Q: A methionine in a loop of the target, a YdeI/OmpD-associated family protein from Actinomycetota, offers its flexible, nonpolar side chain to a nanobody.

The target sequence, possibly one domain of the protein, is: MGSRNFKIDAELEAALKQARVWSKFRQFPPLYQRVRAYNVSFYKKKNPETYRKSLERLMQETQKEHMYGEWNGYVRLLDY

The starting nanobody is: EVQLVESGGGLVQAGGSLRLSCVASGITLSNSFNAWYRQPPGNERDWVATIKNGRTQYADSVKGRFTVSRDNAKNTLYLQMNSLEPEDTATYYCWDNKGNIWGQGTLVTVSS

A model of the two together, with the target as the first chain:
Amino acid sequence: MGSRNFKIDAELEAALKQARVWSKFRQFPPLYQRVRAYNVSFYKKKNPETYRKSLERLMQETQKEHMYGEWNGYVRLLDY
Amino acid sequence: EVQLVESGGGLVQAGGSLRLSCVASGITLSNSFNAWYRQPPGNERDWVATIKNGRTQYADSVKGRFTVSRDNAKNTLYLQMNSLEPEDTATYYCWDNKGNIWGQGTLVTVSS
């Protein structure tokens, strides 16, 4: 199980707060939060269009309180 | 004191069904994000299902076979498991996000 102590990128946190979905995002299982935060932030500097689309998807699904994408199989990779 | 207590596990033949219960005390489940997880012998604990405000989501491996539900009057989370397979053998745990707590687990063994 992922740790609730992992640190979410500050820019991502600010974006989720601005969209008023931060508190909803923090209610999801910790591993889901870790995987999504990592995946969305990965493209921040490398591919701004992919970052923008990924962030928009995360905001929309978080507003619905809906988890998406593959995340459940990553516990071993993230705990290393 | 806050506790989650799972029950309903046992030995069942493949194709069978079980209903797991998780009774909460010291916290109210009605507004929480709740989940079921399972830990197969010798493996990591894997997410199975979540429920919040009537919305449910499932791991692909259990979709169509398992149903999570919550009875707010009894402060109890349920997992109905149908069409059980040997790969479902695991200790099943419930989780509550507000308390960030787990139950002790209940063992489900599915025999071929």

How do the two meet?

A: Every structure and outcome here is computed, with effects on binding inferred from how the modelled complexes score. Numbering is sequential along each chain, not by an antibody scheme. That methionine is the target's M67, and the nanobody's W47, T50 and Q57 gather around it. Other nanobody residues reach the target's stretch from Q27 to P30 and its acidic E65. The best design so far is the baseline, and each variant is built on it and compared with it.

Q: What happens with F33Y and Q57N together?

A: F33, in CDR1, rests against the target's Q27 and F28. Q57, in CDR2, lies along the target's H66 and M67, hydrogen bonding to H66 and the M67 backbone. The variant ranks lower, and its placement is uncertain. The added hydroxyl may fit poorly, or the shorter amide may fall short of its partners; the pair cannot separate these.

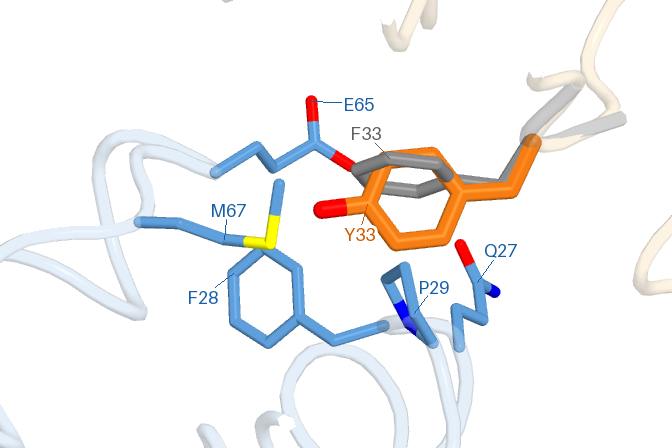
F33Y is laid onto the baseline pose near Q27, F28, P29, E65 and M67, with the old side chain gray, the new one orange and target residues blue. The close-ups each come from a single predicted structure, whose polar contacts are dashed; a bond that most other predictions lack is treated as absent in the text.

Q: And K52S?

A: K52, in CDR2, forms a salt bridge with the target's E65 and a hydrogen bond to its Q27. Serine scores below the baseline, with no reliable pose. In this setting, nothing seems to make up for the lost charge and reach.

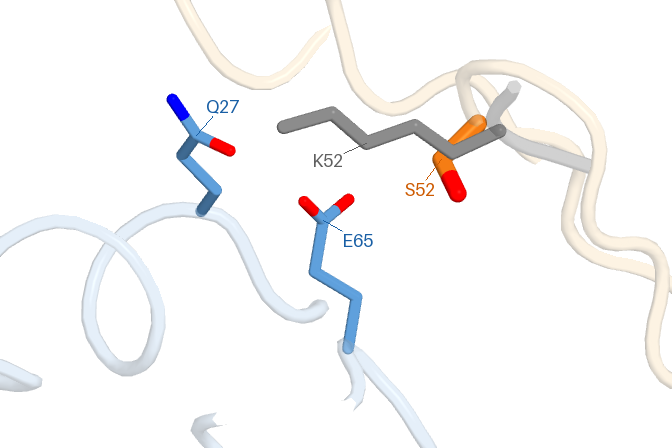
K52S is shown with the target's Q27 and E65.

Q: How does Q57Y fare?

A: It replaces the glutamine that bonds to the target's H66 and M67 backbone, and it ranks lower. No dependable complex emerges. A rigid ring probably cannot reproduce the bonds that a flexible amide makes along this loop.

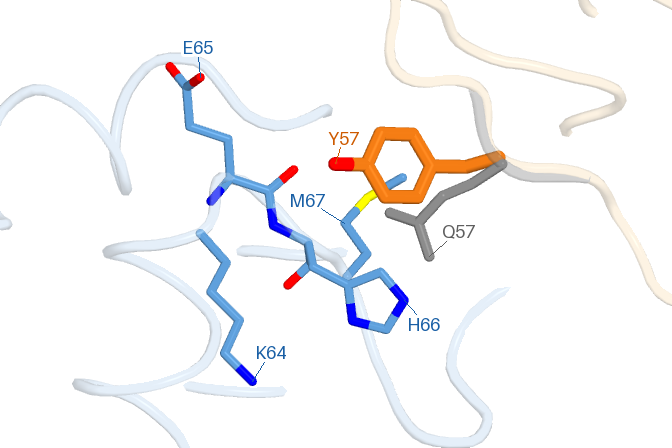
Q57Y is overlaid on the baseline pose beside the target's K64, E65, H66 and M67.

Q: What about S30E with N34L?

A: Both positions are in CDR1, and neither has a lasting contact with the target. The variant ranks about level, so the baseline stays. The new side chains make no steady contact either, which probably explains the tie. Elsewhere, F33 gains contact with the target's P29, while N97 loses its hydrogen bond to the target's Q27 backbone.

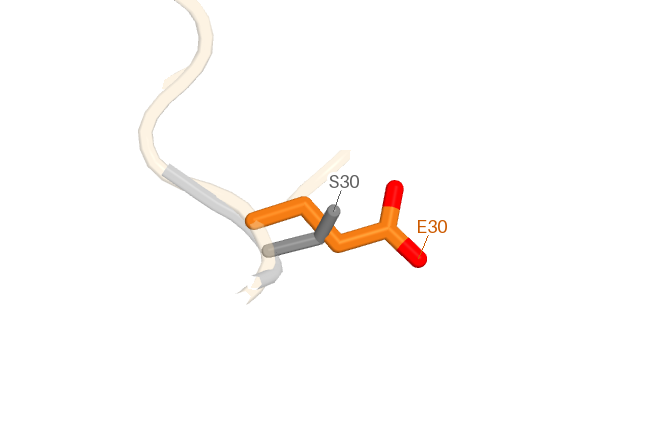
S30E is shown, with no target residue near enough to draw.

Q: What does R55W do?

A: R55, in CDR2, only grazes the target's K64. With tryptophan the design scores below the baseline and has no convincing pose. So light a contact does not explain the drop, though a bulky ring may suit this polar edge poorly.

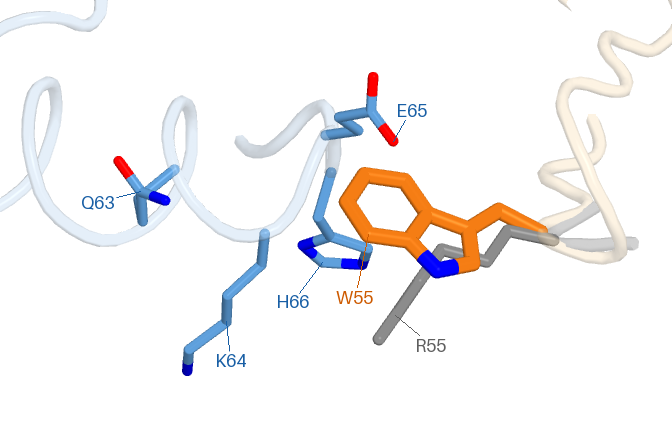
R55W is laid onto the baseline pose near the target's Q63, K64, E65 and H66.

Q: And N97Y, in CDR3?

A: N97 hydrogen bonds to the backbone of the target's Q27. This variant ranks lower, and the prediction does not settle on a pose. Tyrosine probably cannot place a donor where the compact amide does.

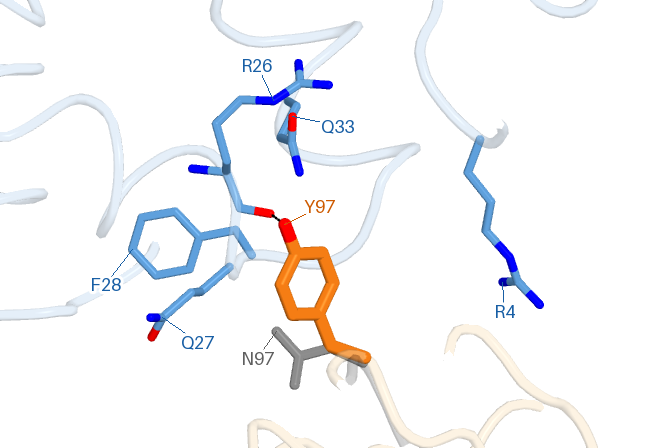
N97Y is shown with the target's R4, R26, Q27, F28 and Q33.

Q: What comes of N100S?

A: N100, also in CDR3, leans on the target's R4. The edit scores below the baseline, leaving the docking in doubt. Serine may be too short to keep that contact, or it may alter the shape of the loop.

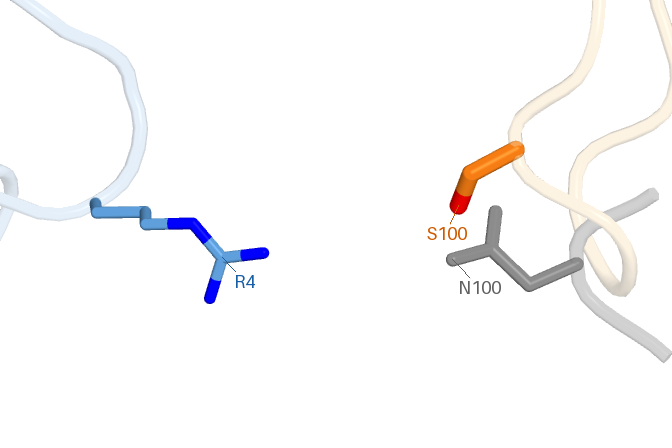
N100S is shown beside the target's R4.

Q: How about F33W with T50L?

A: F33 sits against the target's Q27 and F28, and T50, in CDR2, touches its M67. The pair ranks lower, with no trustworthy pose. Enlarging both side chains may crowd the patch, but neither edit can be blamed individually.

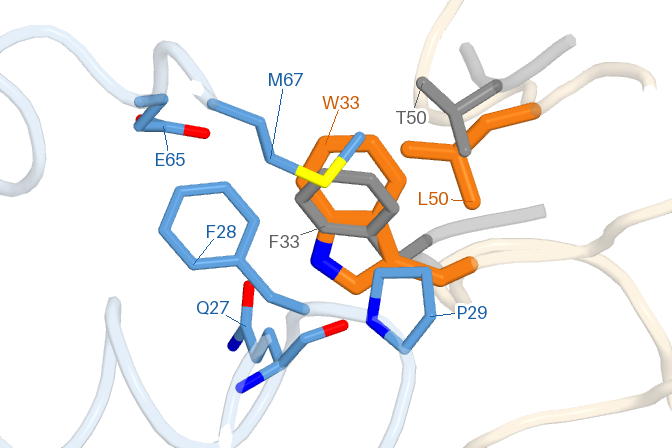
F33W and T50L are shown with the target's Q27, F28, P29, E65 and M67.

Q: And T50L with K52S?

A: T50 touches the target's M67, while K52 bonds to its Q27 and pairs with its E65. This variant ranks far higher and becomes the baseline, carrying both edits forward.

L50 spans the target's F28, P29 and M67, a nonpolar patch well suited to leucine, and S52 hydrogen bonds to E65. The nanobody's F33 gains contact with E65 and a backbone hydrogen bond to Q27, and its N53 gains a backbone bond to E65. Hydrogen bonds from W47 to N72, Q57 to H66 and N97 to the Q27 backbone disappear.

Since K52S alone scores below the starting design, the serine's value depends on the leucine. Perhaps leucine fills the patch while serine lets the loops settle closer. T50L is never tested alone, so the credit belongs to the pair.

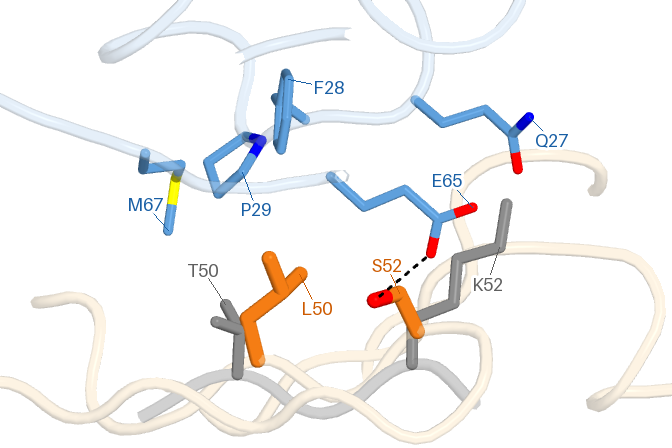
T50L and K52S are shown with the target's Q27, F28, P29, E65 and M67.

Q: What does F33Y do by itself on this baseline?

A: F33 now nestles among the target's Q27, F28 and E65, with its backbone bonded to Q27. Tyrosine scores below it. The ring keeps the same neighbours, but the backbone bond goes. S52 also stops resting against E65, while W47 regains its bond to the target's N72. The hydroxyl seems to nudge a close fit out of position.

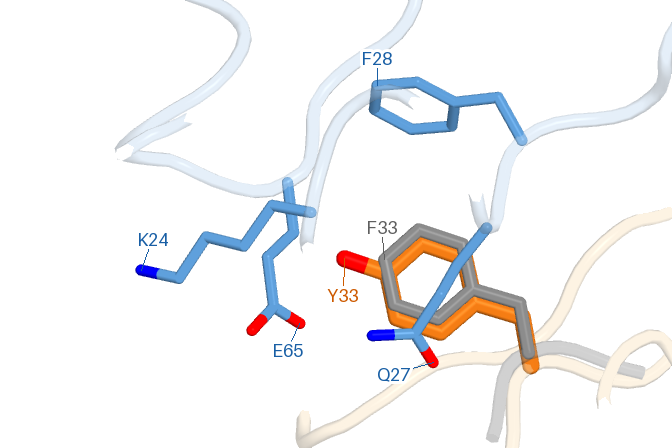
F33Y is shown with the target's K24, Q27, F28 and E65.

Q: What about L50F with N97W?

A: L50 covers the target's F28, P29 and M67. N97 touches its Q27 and, in this baseline, bonds to its R26 backbone. The variant ranks far lower and cannot be placed reliably. Phenylalanine may overfill the patch, or tryptophan may disrupt the backbone bond, or both.

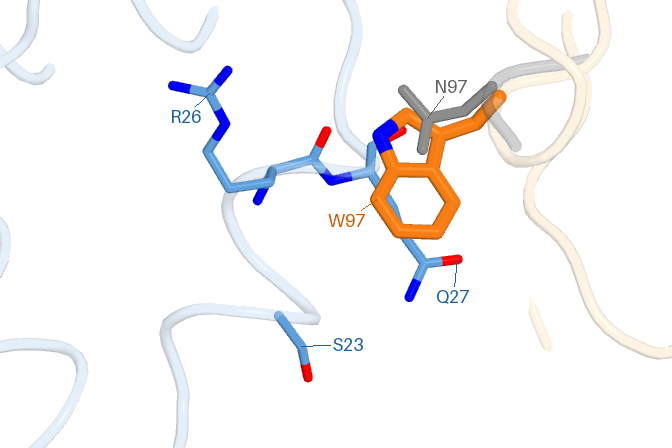
N97W is overlaid on the baseline pose near the target's S23, R26 and Q27.

Q: And N97D?

A: The same asparagine, touching the target's Q27 and bonded to its R26 backbone, becomes an acid of almost identical shape. The design scores far below the baseline, with no credible pose. Aspartate cannot donate a hydrogen bond and would repel a backbone carbonyl. Together with the tyrosine and tryptophan variants, this suggests that the position needs a small donor.

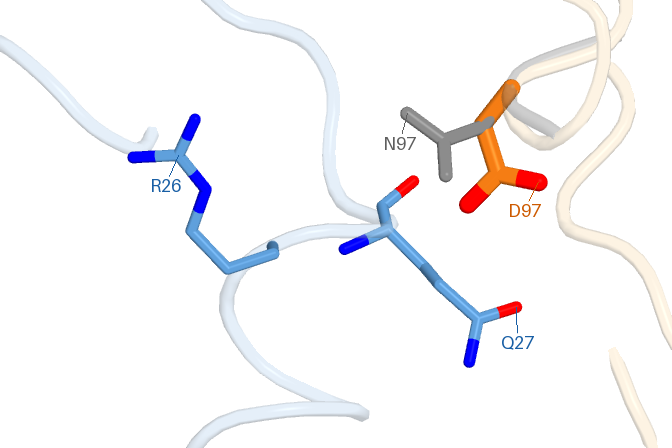
N97D is laid onto the baseline pose beside the target's R26 and Q27.

Q: How does F33M do?

A: It removes the ring lodged among the target's Q27, F28 and E65. Methionine ranks far lower, and the complex is poorly defined. Nonpolar character alone seems insufficient, as a flexible chain lacks the ring's flat, rigid face.

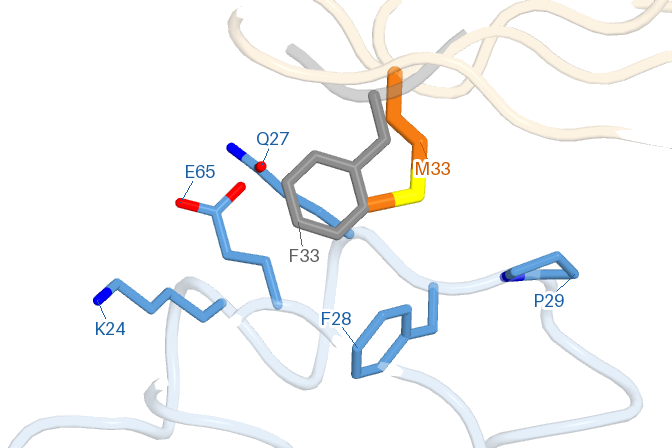
F33M is shown with the target's K24, Q27, F28, P29 and E65.

Q: What about N53K?

A: N53, in CDR2, bonds to the target's E65 through its backbone. The score is essentially unchanged, and the edit is not carried forward. Lysine keeps that bond and forms no salt bridge with E65, so the side chain appears to matter little.

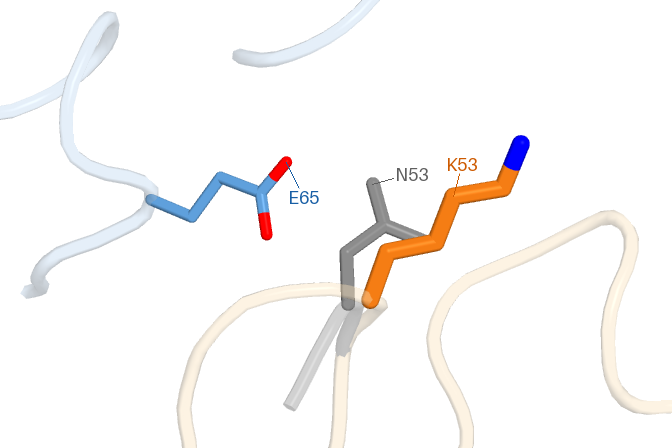
N53K is shown beside the target's E65.

Q: And W95Q?

A: W95, in CDR3, lies against the target's P29 and P30. Glutamine scores far above the baseline, and this variant takes its place.

Q95 itself has no persistent contact with the target. The nanobody's S32 gains a hydrogen bond to Q27, its F33 reaches K24, and its W47 meets P29. Meanwhile E44 leaves the target's V75, W47 leaves N72, and L50 leaves P29. The likely reading is that the bulky tryptophan keeps the nanobody from a better seating, so a residue can touch the target and still be a hindrance.

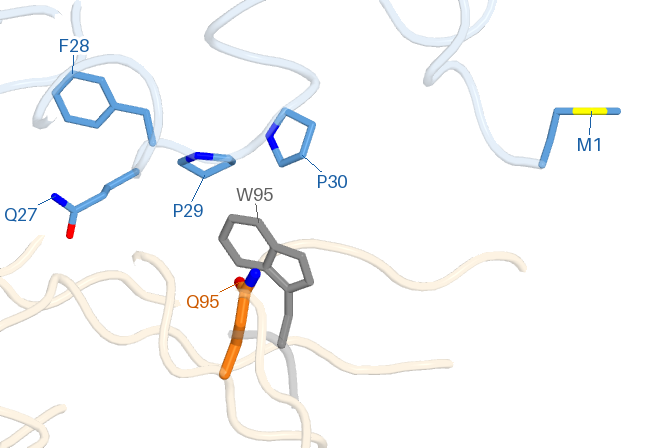
W95Q is shown with the target's M1, Q27, F28, P29 and P30.

Q: What happens with F33V?

A: F33 is now flanked by the target's K24, Q27, F28 and E65, and keeps its backbone bond to Q27. With valine the design ranks far lower and has no secure pose. The short, branched side chain probably leaves empty much of the space that the ring fills.

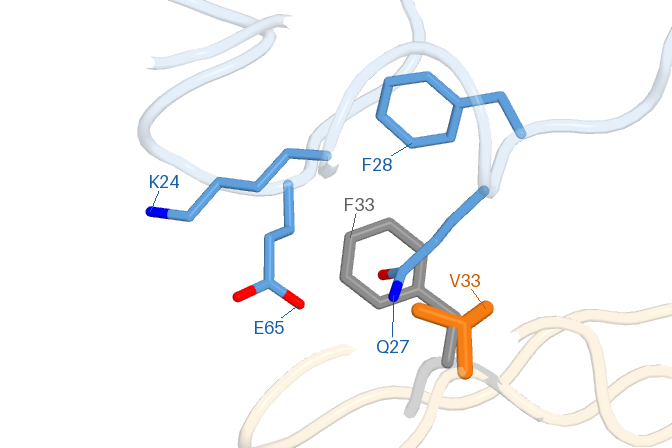
F33V is shown with the target's K24, Q27, F28 and E65.

Q: Which design is best overall?

A: The one carrying T50L, K52S and W95Q. It ranks far higher than the start and its interface is confidently predicted, though real binding is unknown.

Its sequence is: EVQLVESGGGLVQAGGSLRLSCVASGITLSNSFNAWYRQPPGNERDWVALISNGRTQYADSVKGRFTVSRDNAKNTLYLQMNSLEPEDTATYYCQDNKGNIWGQGTLVTVSS

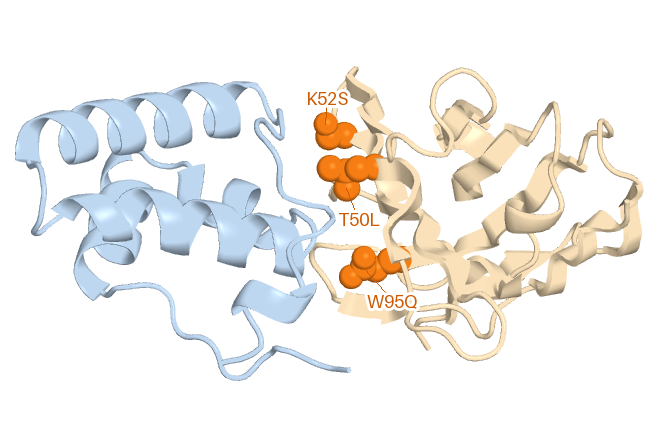
The whole final complex is shown with the target pale blue, the nanobody pale orange and the side chains that differ from the start as orange spheres.

Q: What does this target want from a binder?

A: The predictions favor nonpolar cover for the target's F28, P29 and M67, surrounded by hydrogen bonds. Phenylalanine suits nanobody position 33, where tyrosine, methionine and valine each rank lower. Leucine at 50 covers F28 and M67, and the framework's W47 covers P29, M67 and W71.

Around that core, the favored partners are mostly neutral and polar. Serine at 52, when paired with L50, bonds to the target's E65, as does the backbone at 53. Glutamine at 57 bonds to the backbone of E65 and M67, and arginine at 55 to that of K64. Serine at 32 and asparagine at 97 hold the target's Q27.

The predictions argue against large rings at 55, 57 and 97, against an acid at 97, and against tryptophan at 95, where a slimmer glutamine appears to let the rest of the interface settle.